The starting design was an antibody Fv modelled against a response regulator from Cyanophyceae. All structures and binding outcomes here were predicted, and none was measured.

Target: MSFSAAFPLQTSQVSSIRILLVEDDPTSRLLLHDYLSHLGYVVCSILSGDNFFPTLNQFCPHLVLLDLKLPKVDGYTLLRDLRQNSAWQHIPVVVVSAYAFKADQQRAFDLGASHYLVKPIDLNVLHQVIAEHLFYTLV

Starting design: VH: EVQLVESGGGLVQPGGSLRLSCAASGFTFSEHKIHWVRQAPGKGLEWVASILPLISLTYYADSVKGRFTISADTSKNTAYLQMNSLRAEDTAVYYCARKDYLGDTTYAMDYWGQGTLVTVSS VL: DIQMTQSPSSLSASVGDRVTITCRASQSINYYLAWYQQKPGKAPKLLIYSTDKLQSGVPSRFSGSRSGTDFTLTISSLQPEDFATYYCQQSYKGTYTFGQGTKVEIK

Backbone model:
């Protein structure tokens, strides 16, 4: 069952929505980017945290998909810093992580994560989660 | 230096088959989308097929579905286009090109090979 | 199917002229529009990506702009090396469509 069949978003609504994907693993990054682009989302992918805030400013995403394990600057630091900045503090952040323990998830939520998905990702669940956060944000 | 080199073009009869190669160097081959784009003599550009080698995702233009197969061998940094049931309208110069997949909005074919000519004629 | 309608099909111009080429998409493609230059017997060369971003090594006399689904390539002062055929290309939703091309010739 495709996510689009269960959710009322139109192709035109999806086509105007910008997603920033932060993922250094090339298999996950390419799969997620290609999948979301095929659905009509506008996707920008970066693989390290040191370009995160310049990219936010230029791309102006409606939602961030964030891996916690990144080179240079870890995802927990990016999440905290995002939530401390009044310009970007309202952007939904969906964490996508191999870290499955309850403590890891709780730490992400305490820092302001909007949702937490444990790898390996079910793509239909991902689409549903993205749509839920974008639908509520847009309304 | 990024390079893409096509080979395998030639003269073939209608209904015949031909396999094109695109040898890549100077970049991480498996992590970039590779395209075949063709240009009939005196005509414009037409996208044919694409592959994302790392995850083996393939895409085809409607005009070639069921007749052409794109593939890649990451150990050789080479993409292939297997062309079967060739028709006169498949006569073209075939280019391979790469899509920059990263960065903050790059969705263009930034490097192209020089092309290889396929002629489908009796 | 996203159609890209490019105009004019050809134009004649002199060195130093300002040249504009238009490409219209049949539906919204956001900023997923590129421009290519092709000289006879050569592969296409990327000029502009993402509507208005200049590719490295491309002279600043080339620029791109957008108004809705209409995209424009501008050459502010045409040079001898700019006589070529120009193509727009969309890359929205994993599809790729080229315009028919615009040949820029010496007047």
């Amino acid at each position: 069952m495709s996510f689009s069949a269960a959710f009322p978003l139109q192709t035109s609504q999806v086509s105007s929505i910008r997603i920033l994907l932060v993922e250094d693993d090339p298999t996950s990054r390419l799969l997620l980017h290609d999948y979301l682009s095929h659905l009509g989302y506008v996707v920008c992918s970066i693989l390290s945290g040191d370009n995160f805030f310049p990219t936010l400013n230029q791309f102006c995403p409606h939602l961030v998909l964030l891996d916690l394990k990144l080179p240079k600057v870890d995802g927990y630091t990016l999440l905290r810093d995002l939530r401390q900045n009044s310009a970007w503090q309202h952007i939904p952040v969906v964490v996508v992580s191999a870290y499955a323990f309850k403590a890891d998830q709780q730490r992400a939520f305490d820092l302001g994560a909007s949702h937490y998905l444990v790898k390996p990702i079910d793509l239909n669940v991902l689409h549903q989660v993205i749509a839920e956060h974008l639908f509520y944000t847009l309304v | 230096e990024v390079q893409l080199v096509e080979s395998g073009g030639g003269l073939v009869q209608p209904g015949g088959s031909l396999r094109l190669s695109c040898a890549a160097s100077g970049f991480t081959f498996s992590e970039h989308k590779i395209h075949w784009v063709r240009q009939a003599p005196g005509k414009g550009l037409e996208w044919v097929a694409s592959i994302l080698p790392l995850i083996s995702l393939t895409y085809y233009a409607d005009s070639v579905k069921g007749r052409f197969t794109i593939s890649a061998d990451t150990s050789k940094n080479t993409a292939y286009l297997q062309m079967n049931s060739l028709r006169a309208e498949d006569t073209a110069v075939y280019y391979c090109a790469r899509k920059d997949y990263l960065g903050d909005t790059t969705y263009a074919m930034d490097y192209w090979g020089q092309g290889t000519l396929v002629t489908v004629s009796s | 199917d996203i159609q890209m309608t490019q105009s004019p099909s050809s134009l004649s111009a002199s060195v130093g002229d300002r040249v504009t080429i238009t490409c219209r998409a049949s539906q919204s493609i956001n900023y997923y529009l590129a421009w290519y230059q092709q000289k006879p017997g050569k592969a296409p060369k990327l000029l502009i990506y993402s509507t208005d971003k200049l590719q490295s090594g491309v002279p600043s006399r080339f620029s791109g702009s957008r108004s809705g689904t209409d995209f424009t390539l501008t050459i502010s002062s045409l040079q001898p090396e700019d006589f070529a055929t120009y193509y727009c290309q969309q890359s929205y939703k994993g599809t790729y469509t080229f315009g028919q091309g615009t040949k820029v010739e010496i007047k």

Numbering runs sequentially along each chain. The heavy chain lay along a target helix, with heavy-chain Leu52, Leu54, Ile55 and Tyr101 gathered around target Leu30. Salt bridges flanked this patch, from heavy-chain Glu31 to target Arg29 and from heavy-chain Lys33 to target Asp34. The light chain reached target Ser15, Gly40 and Val42.

## Trial 1

Heavy-chain G103L + light-chain K93N replaced a glycine that grazed target Cys44 and Ser45 and a lysine resting on target Gly40. On this prediction, the pair would make binding much weaker. No reliable pose emerged; leucine may have crowded the loop, but the mutations were not separated.

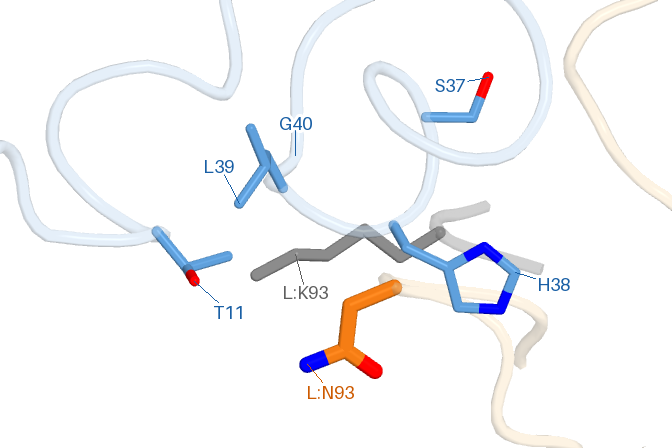
Light-chain K93N near target Leu39 and Gly40, with the old side chain gray, the new one orange and target residues blue. Throughout, dashed lines are the polar contacts of just the one model drawn; the text counts only contacts that most of the models share.

## Trial 2

Heavy-chain E31A + L54N + I55M changed the salt bridge to target Arg29 and the side chains covering target Pro26, Thr27, Leu30 and Leu31. As a result, predicted affinity fell sharply. The variant could not be placed confidently, perhaps because it gave up charge pairing and nonpolar cover together.

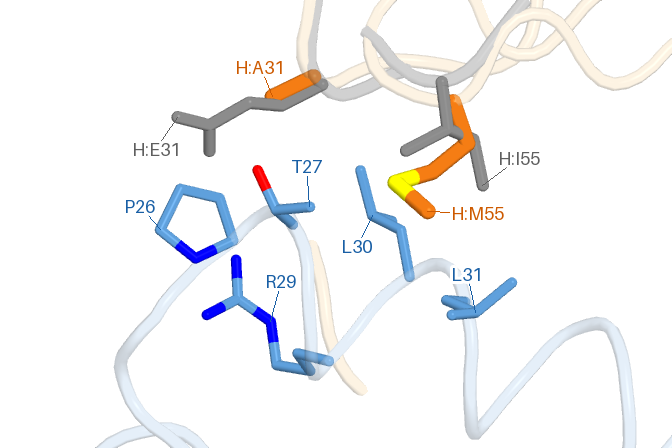
Heavy-chain E31A + I55M, overlaid on the earlier pose, near target Arg29, Leu30 and Leu31.

## Trial 3

Heavy-chain I55S + light-chain N30H + K93Y altered the isoleucine on the target helix, an asparagine hydrogen-bonded to the backbone of target Ser15, and the lysine on target Gly40. For this set, modelled binding was far lower. No dependable contacts were available, though serine would probably cover the helix's leucines poorly.

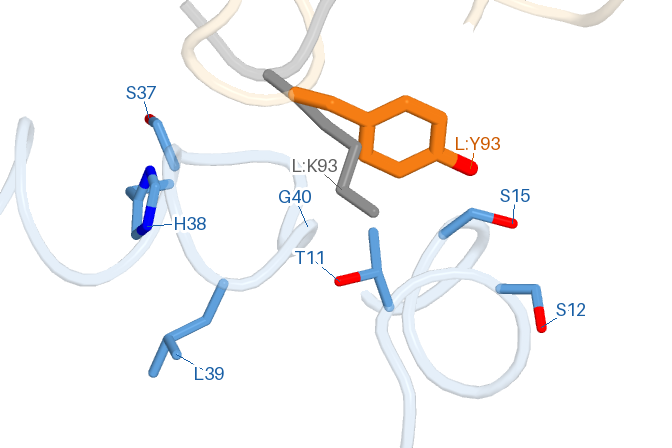
Light-chain K93Y near target Ser15, Leu39 and Gly40.

## Trial 4

Heavy-chain I55F + D104Y put aromatic rings in place of the isoleucine on target Thr27, Leu30 and Leu31 and an aspartate skimming target Cys44. The prediction was for much weaker binding. The pose was uncertain, and either ring may have been too bulky.

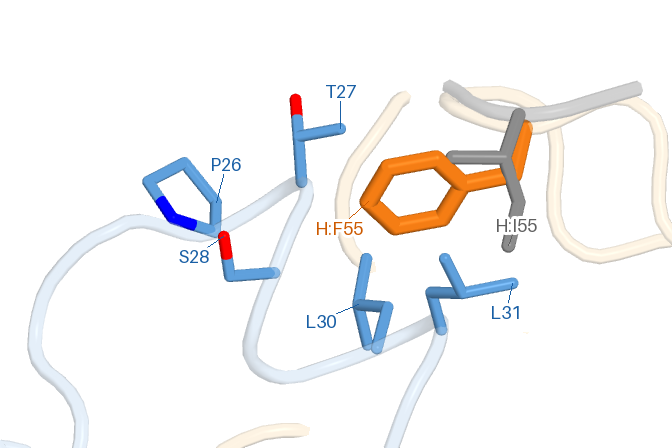
Heavy-chain I55F, overlaid on the earlier pose, near target Thr27, Leu30 and Leu31.

## Trial 5

Heavy-chain E31F + K33S replaced the charged partners of target Arg29 and Asp34. Computed affinity dropped steeply as a result. No convincing complex formed, plausibly because neither new side chain could supply a salt bridge. The starting design remained the best design so far.

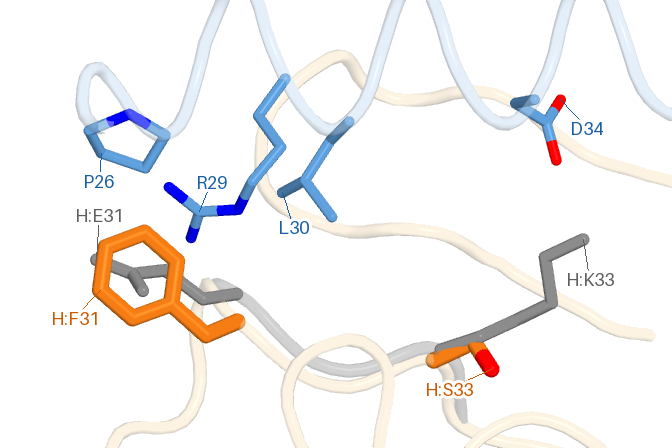
Heavy-chain E31F + K33S, overlaid on the earlier pose, near target Arg29 and Asp34.

## Trial 6

Heavy-chain L54Q + light-chain Y32Q exchanged a leucine on target Pro26, Thr27 and Leu30 and a tyrosine on target Val42. For this pair, predicted binding was higher, and both mutations were carried forward.

Heavy-chain Gln54 hydrogen-bonded to target Thr27 while staying against Leu30, whereas light-chain Gln32 only brushed target Val42. Light-chain Lys93 gained contact with target Leu39, and light-chain Tyr92 left target Ser15. The new hydrogen bond may explain the gain, although neither mutation was tested alone.

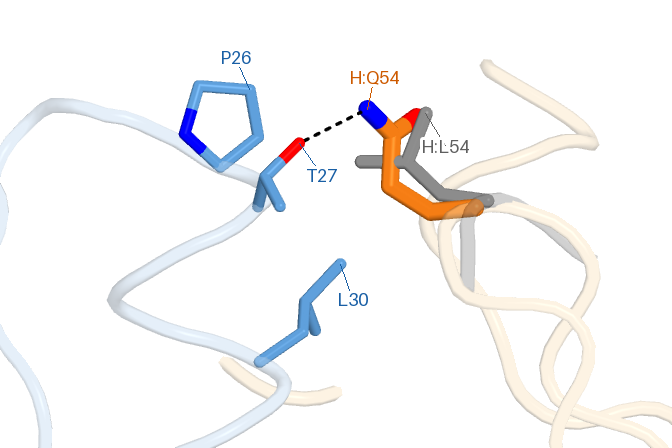
Heavy-chain L54Q near target Pro26, Thr27 and Leu30.

## Trial 7

Heavy-chain Y107Q + light-chain Q32Y replaced a tyrosine that by now touched target Val42 and hydrogen-bonded to the Val43 backbone, and reverted the glutamine beside target Val42. On this prediction, the pair would weaken binding greatly. The pose was unresolved, leaving no contacts to explain the drop, and the variant was set aside.

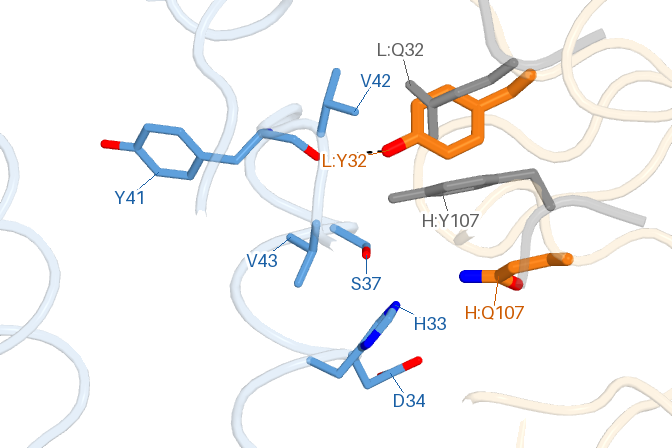
Heavy-chain Y107Q + light-chain Q32Y near target Tyr41, Val42 and Val43.

## Trial 8

Heavy-chain Y101M + Y107Q + light-chain Q32Y repeated those mutations and also replaced a tyrosine that lay on target Leu30, His33 and Asp34, hydrogen-bonding to the last. As a result, predicted affinity rose greatly, and all three entered the best design so far.

Heavy-chain Met101 stayed on target Leu30 and His33, while heavy-chain Gln107 had no lasting contact. Light-chain Tyr32 covered target Val42 and hydrogen-bonded to the Tyr41 backbone. Heavy-chain Thr105 newly met target His33 and Ser37 and made a backbone-to-backbone hydrogen bond with Val43. Only Y101M distinguished this trial from trial 7, so it made the difference in this background, perhaps because the slimmer, flexible methionine let the loop settle against the target strand.

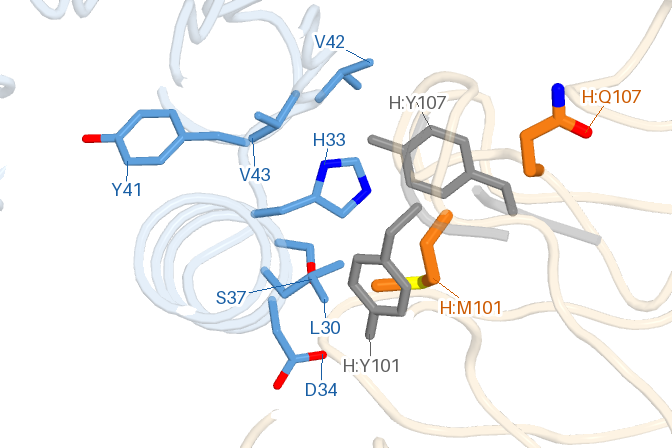
Heavy-chain Y101M + Y107Q near target Leu30, His33 and Val43.

## Trial 9

Heavy-chain Y59F + light-chain G94Y changed a tyrosine that hydrogen-bonded to target Asp34 and touched His38, and a glycine just reaching target His38. For these mutations, expected binding was far lower. No trustworthy pose remained; the missing hydroxyl or the added bulk could have been responsible.

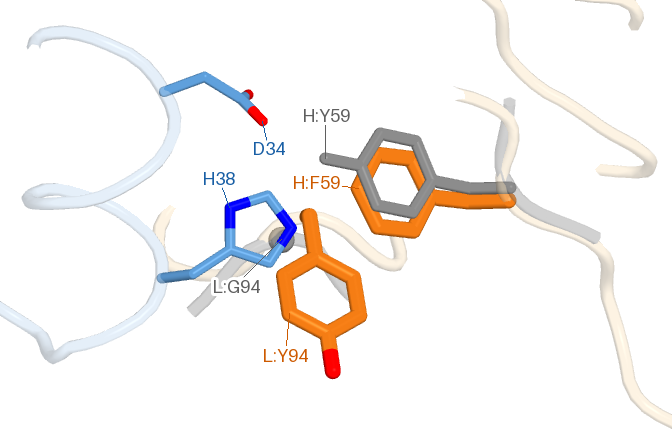
Heavy-chain Y59F + light-chain G94Y, overlaid on the earlier pose, near target Asp34 and His38.

## Trial 10

Heavy-chain M101T + T105A shortened the methionine on target Leu30 and His33 and the threonine on target His33, Ser37 and Val43. As modelled, this would make binding much weaker. The placement was uncertain, but both smaller side chains may have left gaps around target His33.

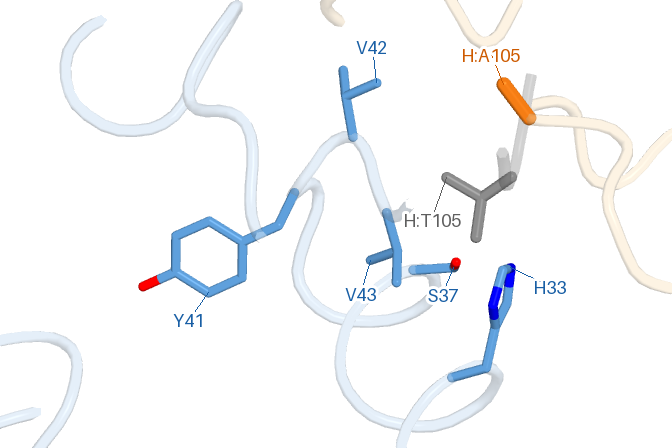
Heavy-chain T105A near target His33, Ser37 and Val43.

## Trial 11

Heavy-chain I55R + L102F replaced the isoleucine on target Thr27 and Leu31 and a leucine grazing target Ser45 and Leu47. Predicted affinity consequently fell a long way. There was no settled pose, and a long, charged arginine probably suited the surface around target Leu31 poorly.

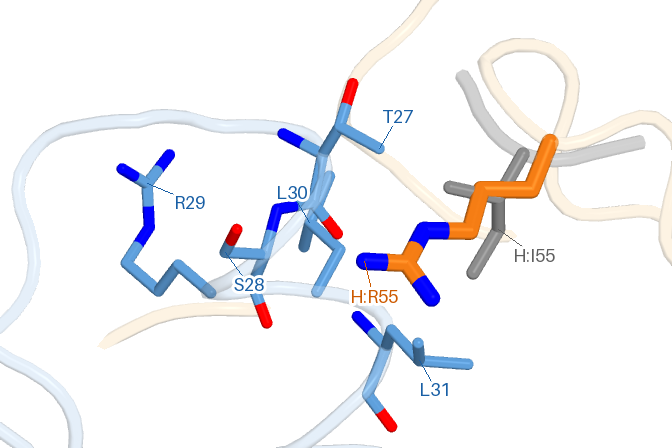
Heavy-chain I55R, overlaid on the earlier pose, near target Thr27 and Leu31.

## Trial 12

Heavy-chain D104V + light-chain G94L changed the aspartate now against target Val42 and Cys44 and the glycine near target His38. For this pair, computed binding was much lower. The complex was poorly defined; either branched side chain might have distorted its loop.

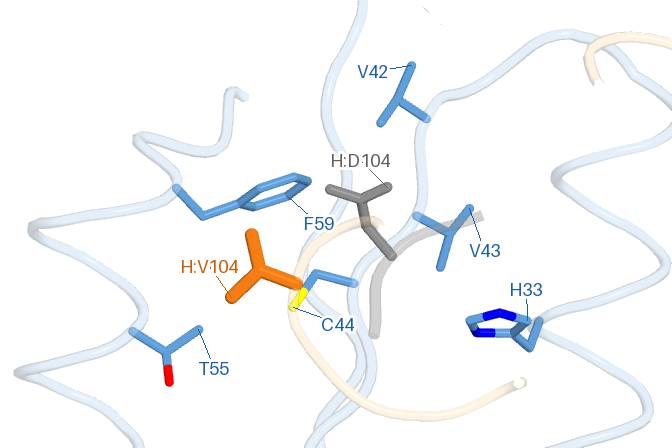
Heavy-chain D104V, overlaid on the earlier pose, near target Val42 and Cys44.

## Trial 13

Heavy-chain K33E + light-chain N30A + Y32E altered the lysine paired with target Asp34 and the residues hydrogen-bonded to the backbones of target Ser15 and Tyr41. On this prediction, binding would be far weaker.

The antibody sat differently, with light-chain Glu32 forming a salt bridge to target Lys72, while heavy-chain Glu33 and light-chain Ala30 held no consistent contact. Repulsion from target Asp34 and the lost hydrogen bonds may have disfavored the original position.

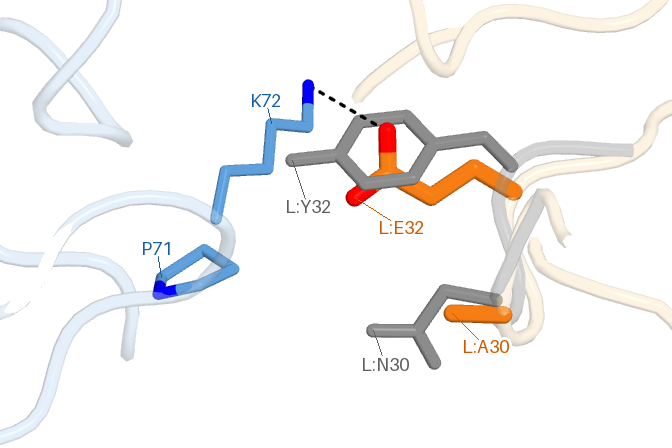
Light-chain N30A + Y32E, with the earlier binder overlaid on the variant's pose, shown with target Pro71 and Lys72.

## Trial 14

Heavy-chain K33R + Y59G + D104N changed both polar partners of target Asp34 and the aspartate on target Val42 and Cys44. As a result, modelled affinity decreased sharply. No pose was credible. Arginine kept the positive charge, so losing the tyrosine was a plausible but unisolated cause.

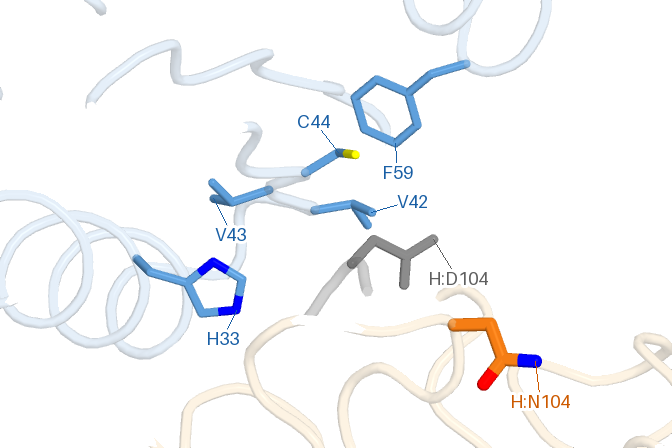
Heavy-chain D104N, overlaid on the earlier pose, near target Val42 and Cys44.

## Trial 15

Heavy-chain T105S + light-chain G94F trimmed the threonine on target His33, Ser37 and Val43 and enlarged the glycine beside target His38. For this combination, predicted binding was far lower. The model found no firm placement, possibly because of the missing methyl group or crowding by the ring.

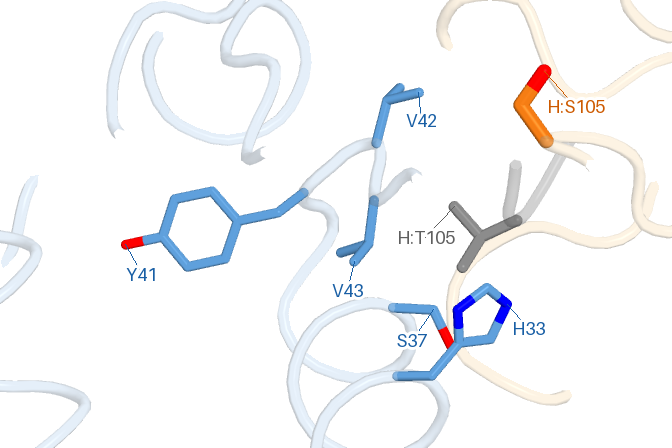
Heavy-chain T105S, overlaid on the earlier pose, near target His33, Ser37 and Val43.

## Trial 16

Heavy-chain E31V + light-chain K93R replaced the glutamate paired with target Arg29 and the lysine lying along target His38, Leu39 and Gly40. These mutations were predicted to weaken binding greatly. The new contacts could not be determined, but valine's inability to form the salt bridge probably contributed.

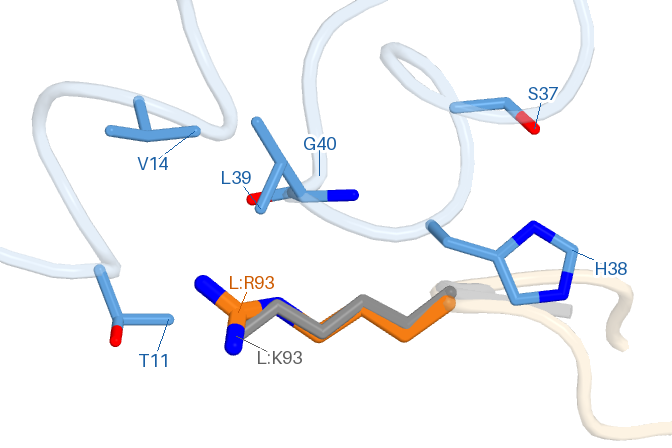
Light-chain K93R, overlaid on the earlier pose, near target His38, Leu39 and Gly40.

## Trial 17

Heavy-chain T106I + light-chain Y92H + G94S changed a threonine on target Val42, a tyrosine on target Ser15 and Gly40, and the glycine near target His38. With these mutations, computed affinity fell steeply. No reliable structure explained why, though the light-chain loop may have needed glycine's flexibility.

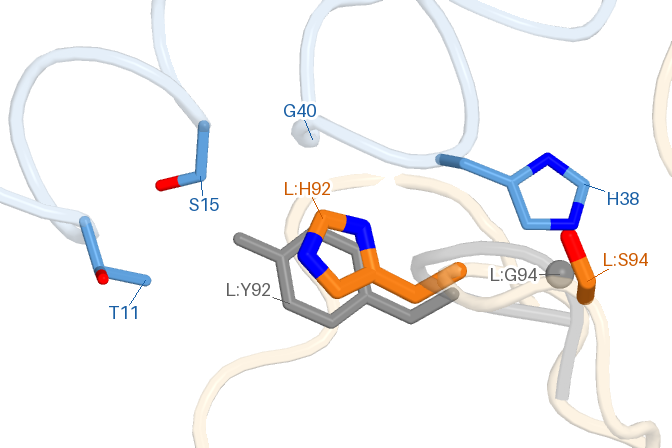
Light-chain Y92H + G94S, overlaid on the earlier pose, near target Ser15, His38 and Gly40.

## The resulting design

The overall best came from trial 8 and carried heavy-chain L54Q + Y101M + Y107Q, with the light chain back at its starting sequence. Its predicted binding was far stronger than at the start, and its interface was modelled with moderate confidence.

Final design: VH: EVQLVESGGGLVQPGGSLRLSCAASGFTFSEHKIHWVRQAPGKGLEWVASILPQISLTYYADSVKGRFTISADTSKNTAYLQMNSLRAEDTAVYYCARKDMLGDTTQAMDYWGQGTLVTVSS VL: DIQMTQSPSSLSASVGDRVTITCRASQSINYYLAWYQQKPGKAPKLLIYSTDKLQSGVPSRFSGSRSGTDFTLTISSLQPEDFATYYCQQSYKGTYTFGQGTKVEIK

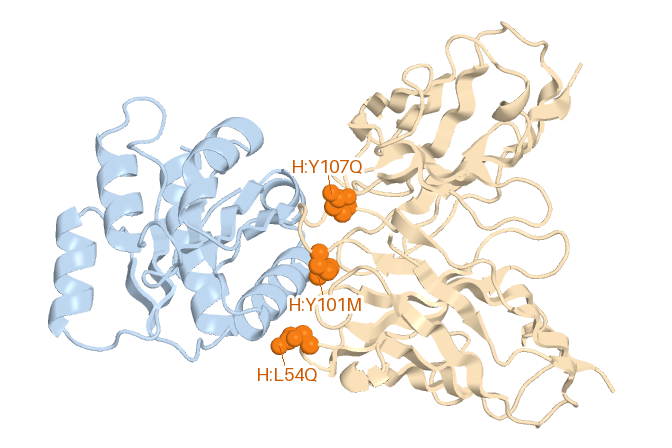
The whole final complex, with the target pale blue, the binder pale orange and side chains differing from the start as orange spheres.

## What the predictions favored

On the target helix, the predictions favored nonaromatic, nonpolar side chains over Leu30 and Leu31, supplied by heavy-chain Leu52, Ile55 and Met101. Polar partners surrounded them: heavy-chain Gln54 for target Thr27, acidic heavy-chain Glu31 for target Arg29, and basic heavy-chain Lys33 plus the heavy-chain Tyr59 hydroxyl for target Asp34.

Around the target strand, they favored backbone hydrogen bonds, from heavy-chain Thr105 to target Val43 and from light-chain Tyr32 to target Tyr41, with heavy-chain Asp104 and Thr106 against target Val42. Light-chain Asn30, Tyr92 and Lys93 covered the edge at target Ser15 and Gly40.

They disfavored variants that removed the salt bridges, replaced heavy-chain Ile55 or Tyr59, shrank heavy-chain Thr105, or added a side chain at light-chain Gly94. Those mutations always came with others, so each warning is tentative. The clearest dependence was within the heavy-chain loop, where Gln107 was favored alongside Met101 and disfavored alongside Tyr101.